The target is the large ribosomal subunit protein bL21 from Actinomycetota, possibly one domain of it.

Target sequence: MYAVIKTGGKQSRVAQGQQLEVELLGRDIGDEVSFTPLLLVDGDTVVAAPTDLAGASVSARVLGESKGVKVRGFTYKNKSNQRKHWGHRQHYSTIEITSISTGS
Starting binder, a 67-residue minibinder and the first reference: GEDEEELSPEALRFIRRLIRKYKRKYREEGMSFADVIEAMTDELLEAGFDDINFAAFYKYVKRKLNQ

A model of the two together, with the target as the first chain:
Amino acid sequence: MYAVIKTGGKQSRVAQGQQLEVELLGRDIGDEVSFTPLLLVDGDTVVAAPTDLAGASVSARVLGESKGVKVRGFTYKNKSNQRKHWGHRQHYSTIEITSISTGS
Amino acid sequence: GEDEEELSPEALRFIRRLIRKYKRKYREEGMSFADVIEAMTDELLEAGFDDINFAAFYKYVKRKLNQ
């Protein structure tokens, strides 16, 4: 089972147990947040109609904050003495998807 | 149709390409509709689309693959 959620102007495919970085939420570590999914897929069942999704939810827990340093695919290109210019120091929240629930 | 109006021209062009890519897999090779939707969703997000109307996307793809 997976869902698509929208956070901070981005859409992300998520599954239970997945961790992702999102725009800073301003929440404490351990806080629970929830999203209404934009798409939900469970096996061979696809739920995309907003009326069918209204009862569904994606729950996540805030794990902490991270700074604009990324691991994997981008880290060896972003070493450096970055100047303190606009947009270079964005803060992110790290969340973990704790559950994806269908409305029925 | 209504689904086309809810998708940006750029997204719709990309989705049409995906439909051509997955049509044979769906119709002839036994790929399930849910698996097609998953694969197309992954390609859309990987391509950097960040404001997809998934209800419209689902309706459009379902209509085009079942024609």
């Amino acid at each position: 089972m997976y869902a698509v959620i929208k956070t901070g102007g981005k859409q992300s495919r998520v599954a239970q147990g997945q961790q992702l970085e999102v725009e800073l939420l301003g929440r404490d570590i351990g806080d629970e947040v929830s999203f209404t999914p934009l798409l939900l897929v469970d096996g061979d069942t696809v739920v995309a109609a907003p009326t069918d999704l209204a009862g569904a939810s994606v729950s996540a827990r805030v794990l902490g904050e991270s700074k604009g340093v990324k691991v994997r695919g981008f880290t060896y290109k972003n070493k450096s003495n970055q100047r303190k210019h606009w947009g270079h120091r964005q803060h992110y929240s790290t969340i973990e998807i704790t559950s994806i629930s269908t409305g029925s | 149709g209504e689904d086309e109006e809810e998708l940006s021209p750029e997204a719709l062009r990309f989705i049409r390409r995906l439909i051509r890519k997955y049509k044979r897999k769906y119709r002839e090779e036994g790929m399930s509709f849910a698996d097609v939707i998953e694969a197309m969703t992954d390609e859309l997000l990987e391509a950097g689309f960040d404001d997809i109307n998934f209800a419209a996307f689902y309706k459009y793809v379902k209509r085009k693959l079942n024609q």

All structures here are predicted, and each effect is a computed one, read from how a structure prediction model scores one interface against another; nothing has been measured.

The first mutant is Leu45Ser, on the binder's third helix. It ranks far lower than the reference, which stays as it is. Leu45 packs against Gln11, Ser12 and Arg13 on a strand of the target. Serine is smaller and polar, and in the model it settles into no dependable position against any of them. The likely reason is lost nonpolar bulk: leucine can cover the carbon-rich parts of these target side chains, and serine has too little surface to do so.

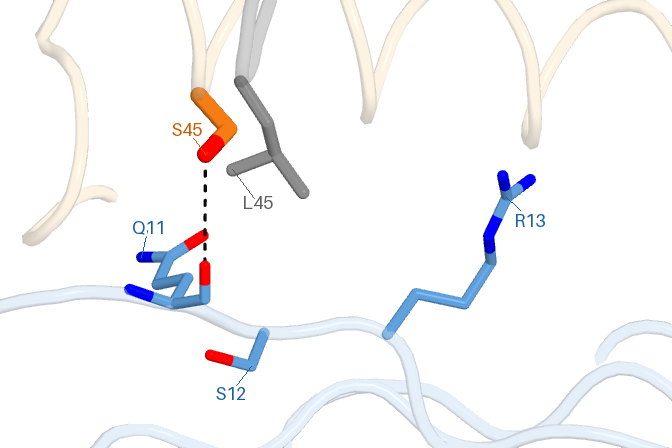
Leu45Ser in close-up, with the old side chain in gray, the new one in orange and target residues Gln11, Ser12 and Arg13 in blue. These views use one predicted model apiece and draw its polar contacts as dashes; a bond that most other predictions lack is treated as absent in the text.

Asp51Tyr changes a loop residue of the binder, just before its fourth helix. Predicted affinity decreases, and the swap is dropped. In the reference, Asp51 forms a salt bridge with the target's Lys6. Tyrosine has no negative charge to offer, and its ring makes only light contact with Lys6 and Gln11 of the target. Losing the charge pair probably costs more than the larger side chain returns.

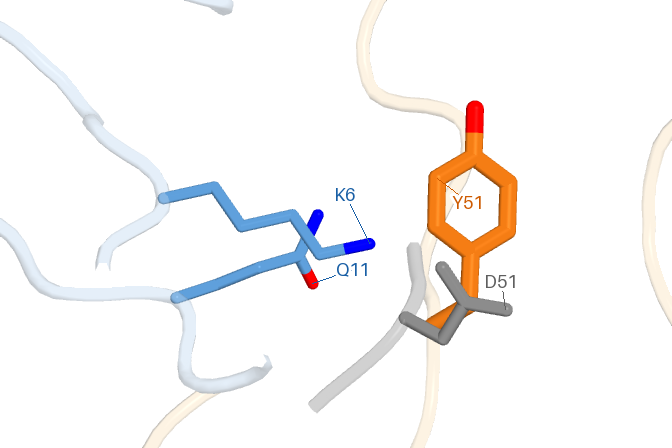
Asp51Tyr in close-up, with target residues Lys6 and Gln11.

Glu43Arg reverses a charge on the third helix. This mutant ranks higher than the reference, and Arg43 is carried forward. Neither the glutamate nor the arginine has a steady contact with the target, so the interface contacts do not explain the gain. An indirect effect is possible, for instance through the overall charge of the binder or the way its helix is held, but nothing in the model's contacts singles one out.

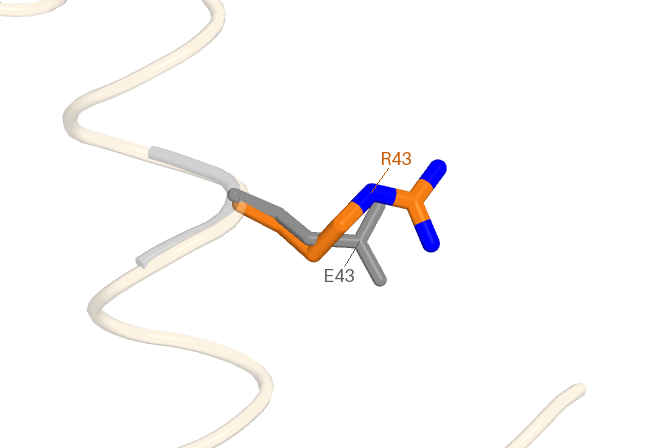
Glu43Arg in close-up; no target residue lies close enough to be drawn.

Thr41Ser, on the same helix, removes a single methyl group. The modelled interaction gets much weaker, and Thr41 is kept. The threonine only grazes Tyr2, Val4 and Leu39 of the target. The serine forms a hydrogen bond to Tyr2, yet its light contacts with Val4 and Leu39 are gone. Those two are nonpolar, so the missing methyl may matter here, and the new hydrogen bond evidently does not make up for it. Even so, the drop is larger than such slight contacts would suggest.

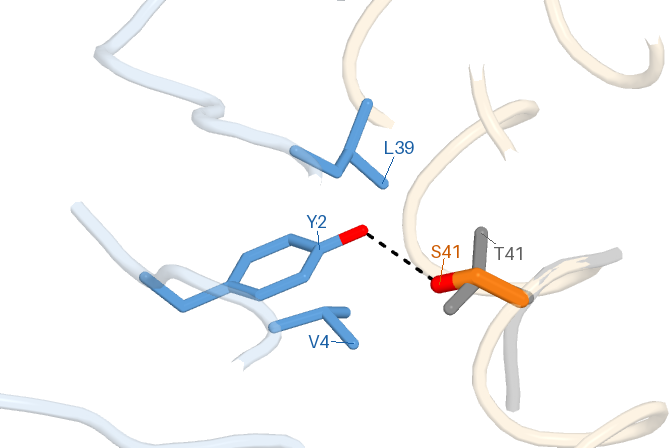
Thr41Ser in close-up, with target residues Tyr2, Val4 and Leu39.

Asp51Trp returns to the loop position that faces the target's Lys6. The mutant ranks lower than the reference, and Asp51 remains. Tryptophan does pack against Lys6 and Gln11, which is more contact than tyrosine manages at the same place, but the salt bridge with Lys6 is absent. Nearby, the binder's Asp42 also loses its packing against the target's Arg13. Both aromatic swaps at position 51 lower the predicted affinity, which fits the idea that this spot calls for a negative charge more than for surface area.

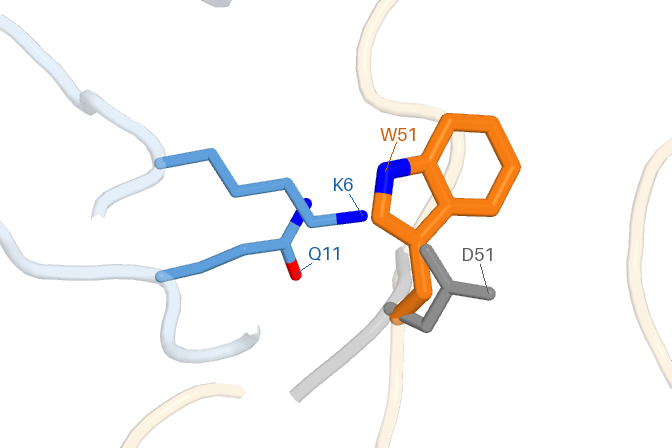
Asp51Trp in close-up, with target residues Lys6 and Gln11.

Phe54Tyr adds a hydroxyl group to an aromatic ring on the fourth helix. The predicted affinity is essentially unchanged, and the reference keeps its phenylalanine. Phe54 lies against the target's Val4, Gln11, Leu38 and Leu39, a mostly nonpolar patch, and tyrosine covers the same four residues. The aromatic ring is common to both side chains and probably does most of the work, while the extra hydroxyl gains no listed partner on the target.

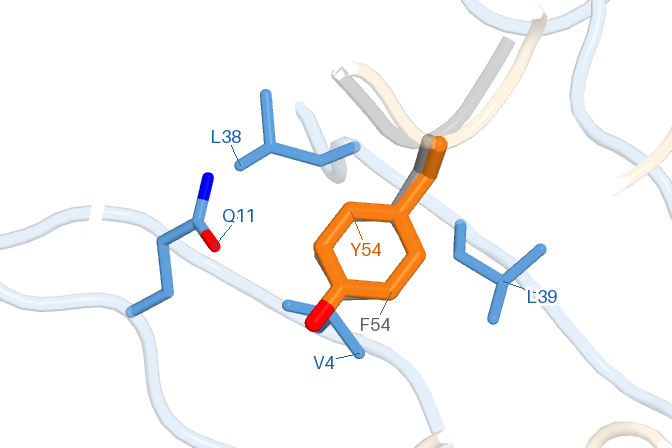
Phe54Tyr in close-up, with target residues Val4, Gln11, Leu38 and Leu39.

Ile37Lys puts a positive charge on the third helix in place of a branched nonpolar side chain. This mutant falls far below the reference, and Ile37 stays. The isoleucine touches Tyr2, Leu39 and Val46 of the target only lightly. The lysine has no reliable placement in the model at all. A charged group is a poor match for a largely nonpolar neighborhood, which plausibly accounts for the direction of the result. Its size also suggests that a residue with modest contacts can still matter a good deal.

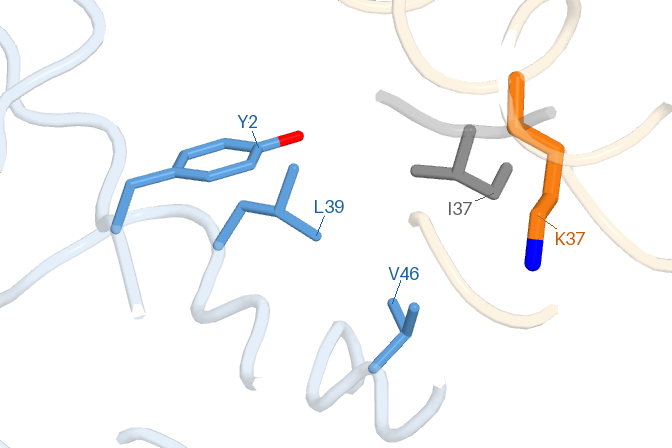
Ile37Lys in close-up, with target residues Tyr2, Leu39 and Val46.

Phe49Lys + Ala55Ile pairs a swap in the loop before the fourth helix with one on that helix. Together they make the modelled interaction much weaker, and neither is kept. Phe49 brushes the target's Gln11, and the lysine does the same. Ala55 packs on the target's Pro50; isoleucine reaches further, covering Ala48 and Ala49 as well. Contact therefore grows at position 55 while the ranking collapses. The listed contacts do not explain this, and because the two swaps come together, the loss cannot be assigned to either.

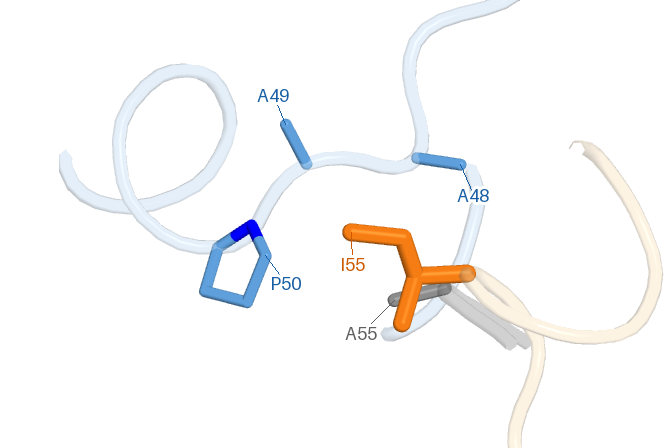
Ala55Ile in close-up, with target residues Ala48, Ala49 and Pro50.

Asp42Phe replaces an acidic residue on the third helix with an aromatic one. It ranks far lower, so Asp42 is retained. The aspartate both packs against the target's Arg13 and forms a salt bridge with it. Phenylalanine carries no charge and makes only passing contact with that arginine. The loss of a negative partner for a positive target residue is the most likely cause, much as it appears to be for Asp51 beside Lys6.

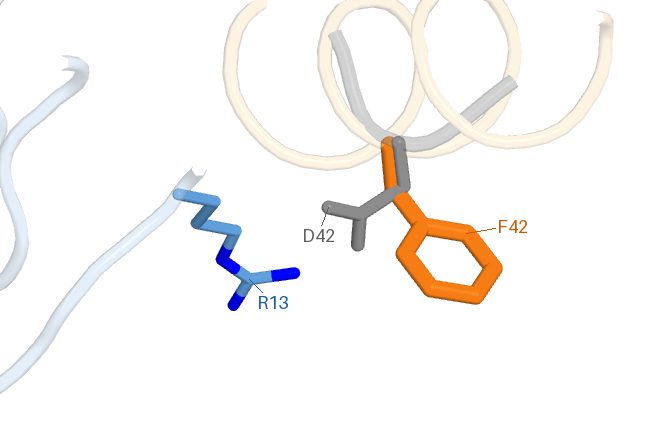
Asp42Phe in close-up, with target residue Arg13.

Met40Phe exchanges a flexible nonpolar side chain on the third helix for a rigid aromatic one. Predicted affinity increases, and Phe40 joins Arg43 in the reference. Neither methionine nor phenylalanine has a steady contact with the target, so the benefit does not come from any visible new interaction. Better packing within the binder itself is one possibility, though the interface contacts can neither confirm it nor rule it out.

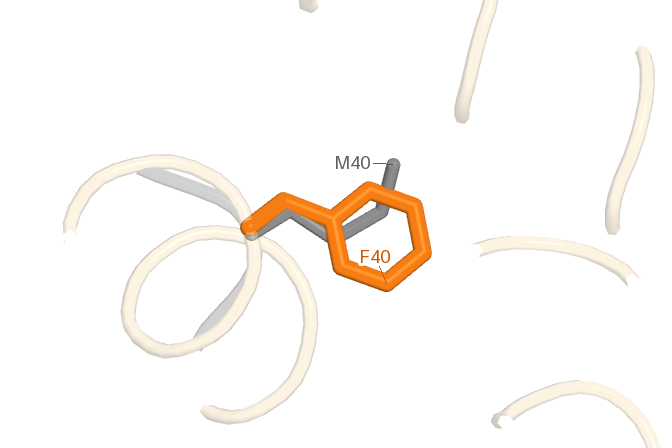
Met40Phe in close-up; no target residue lies close enough to be drawn.

Ser32Tyr + Ala34His alters the loop leading into the third helix and the beginning of that helix. The pair ranks far below the reference and is discarded. Ser32 lightly touches the target's Asp44, and tyrosine has no steady contact in its place. Ala34 packs on Asp44; histidine packs on both Gly43 and Asp44 and adds a hydrogen bond to Asp44. Position 34 thus looks richer in contacts, yet the result is much poorer. The contacts leave this unexplained, and the two swaps are not separated.

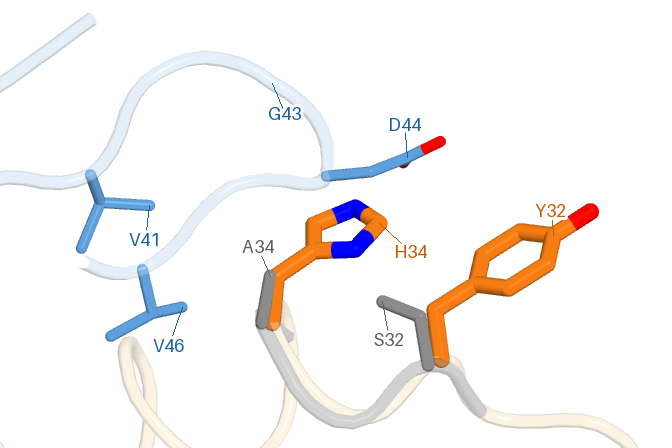
Ser32Tyr + Ala34His in close-up, with target residues Val41, Gly43, Asp44 and Val46.

Asp35Arg reverses another charge on the third helix, from negative to positive. The mutant ranks level with the reference, which remains unchanged. Neither side chain holds a steady contact with the target, and that agrees with the flat result. Set beside Glu43Arg, it shows that putting an arginine at a position without target contact is not a general route to a stronger modelled interaction; the location matters.

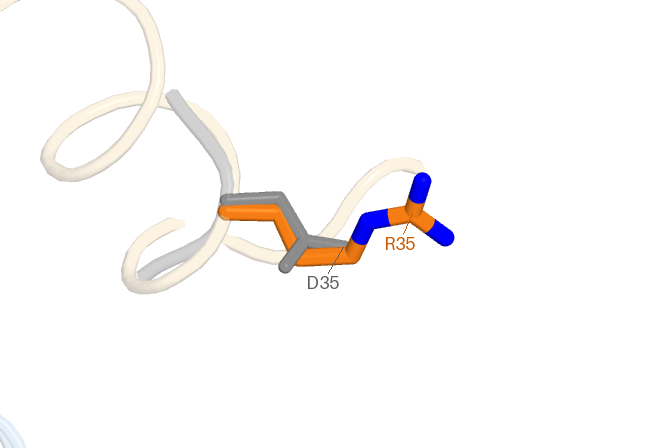
Asp35Arg in close-up; no target residue lies close enough to be drawn.

Asp50Leu takes a negative charge out of the loop next to Asp51. Predicted affinity holds about steady, and the swap is not adopted. The aspartate lightly touches Lys6, Gly9 and Gln11 of the target; leucine touches Gly9, Lys10 and Gln11 just as lightly. Elsewhere, the binder's Glu38 loses its packing against the target's Arg13. Unlike its neighbor Asp51, Asp50 has no salt bridge to lose, which may be why removing its charge costs so little.

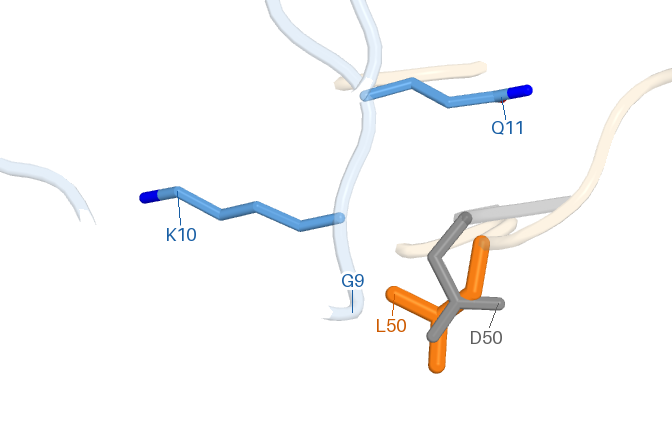
Asp50Leu in close-up, with target residues Gly9, Lys10 and Gln11.

Asp50Asn keeps nearly the same size and shape at this loop position but removes the charge. The outcome is again close to neutral, and Asp50 stays in the reference. Asparagine keeps the faint contacts with the target's Lys6, Gly9 and Gln11 and adds an equally faint one with Lys10. With leucine and asparagine both tolerated, the side chain at position 50 seems to contribute little to the prediction.

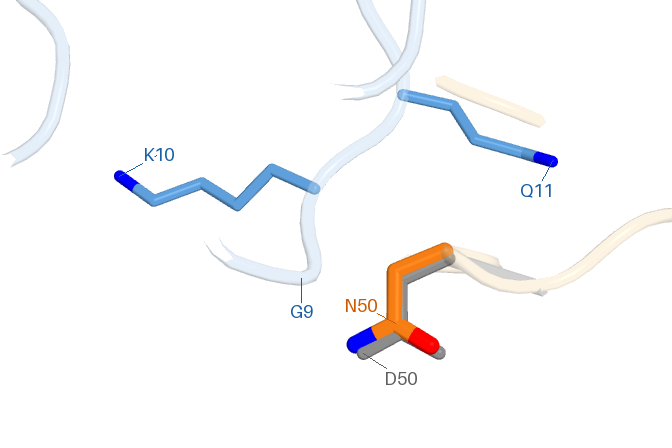
Asp50Asn in close-up, with target residues Gly9, Lys10 and Gln11.

Glu38Ser + Ala55Asp combines a swap on the third helix with one on the fourth. The mutant ranks higher, and both changes enter the reference. Glu38 packs on the target's Tyr2 and Arg13 and has a salt bridge with Arg13. Serine gives up the arginine but still packs on Tyr2 and forms a hydrogen bond to it. At position 55, alanine packs on Pro50, while aspartate packs on Ala48 and Pro50. Losing a salt bridge would not be expected to help, though Asp42 can still pair with Arg13. Which swap brings the gain, or whether both do, remains open.

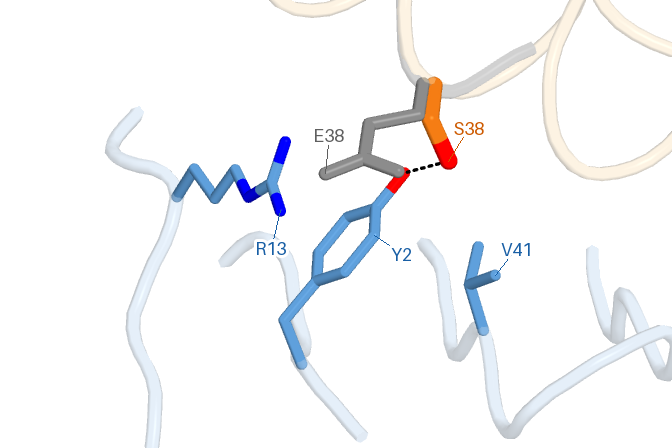
Glu38Ser in close-up, with target residues Tyr2, Arg13 and Val41.

Ala34Lys + Phe54Gln changes one residue at the start of the third helix and one on the fourth. Predicted affinity decreases, and both swaps are left out. Lys34 spreads over the target's Val41, Gly43, Asp44 and Val46, where alanine packs on Asp44 alone. Gln54 still packs on Val4, Leu38 and Leu39 and adds a hydrogen bond to Gln11. The binder's Asp50 also gains packing on Lys10 and a backbone hydrogen bond with Gln11. More contacts, then, come with a weaker modelled interaction. A polar amide may suit the nonpolar patch less well than an aromatic ring, but the paired swap cannot prove it.

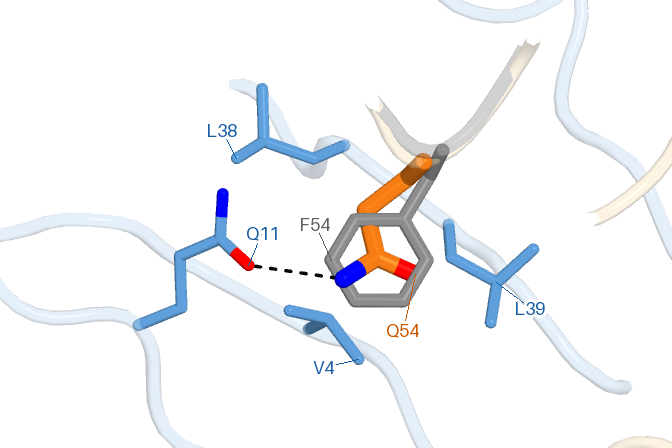
Phe54Gln in close-up, with target residues Val4, Gln11, Leu38 and Leu39.

The best design overall is therefore the reference formed by Glu38Ser + Ala55Asp on top of Glu43Arg and Met40Phe. It ranks far higher than the starting binder.

Final binder: GEDEEELSPEALRFIRRLIRKYKRKYREEGMSFADVISAFTDRLLEAGFDDINFDAFYKYVKRKLNQ

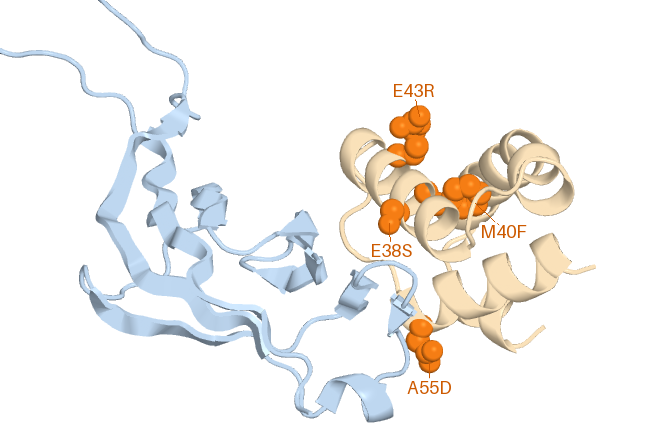
The whole final complex, with the target in pale blue, the binder in pale orange and the side chains that differ from the start as orange spheres.

For this face of bL21, the predictions favor a binder that answers the target's positive charges with acidic side chains. Asp42 pairs with Arg13 and Asp51 with Lys6, and every aromatic swap tried at these two positions ranks lower. They also favor nonpolar side chains where the target is nonpolar or offers carbon-rich surface: leucine at 45, isoleucine at 37, and an aromatic ring at 54, where phenylalanine and tyrosine do equally well. Threonine at 41 is worth keeping, since even serine is much poorer. In the final model Ile52, through its backbone, and Tyr58 also contact the target, but neither is tested by a swap.

Other positions call for more caution. Alanine at 34 is the safer choice, as both larger replacements come in losing pairs, though neither is tested alone. At 55, aspartate appears in a winning pair and isoleucine in a losing one, so that preference is tentative, as is the one for serine at 38. Position 50 tolerates change. Arg43 and Phe40 help without steady target contact, for reasons the contacts do not reveal.

What to avoid is a lysine at 37, a small polar residue at 45, and the loss of either acidic partner. Nor should extra contacts be taken as proof of improvement, because several mutants gain them and still rank lower. Whether any of these designs binds in reality remains unknown.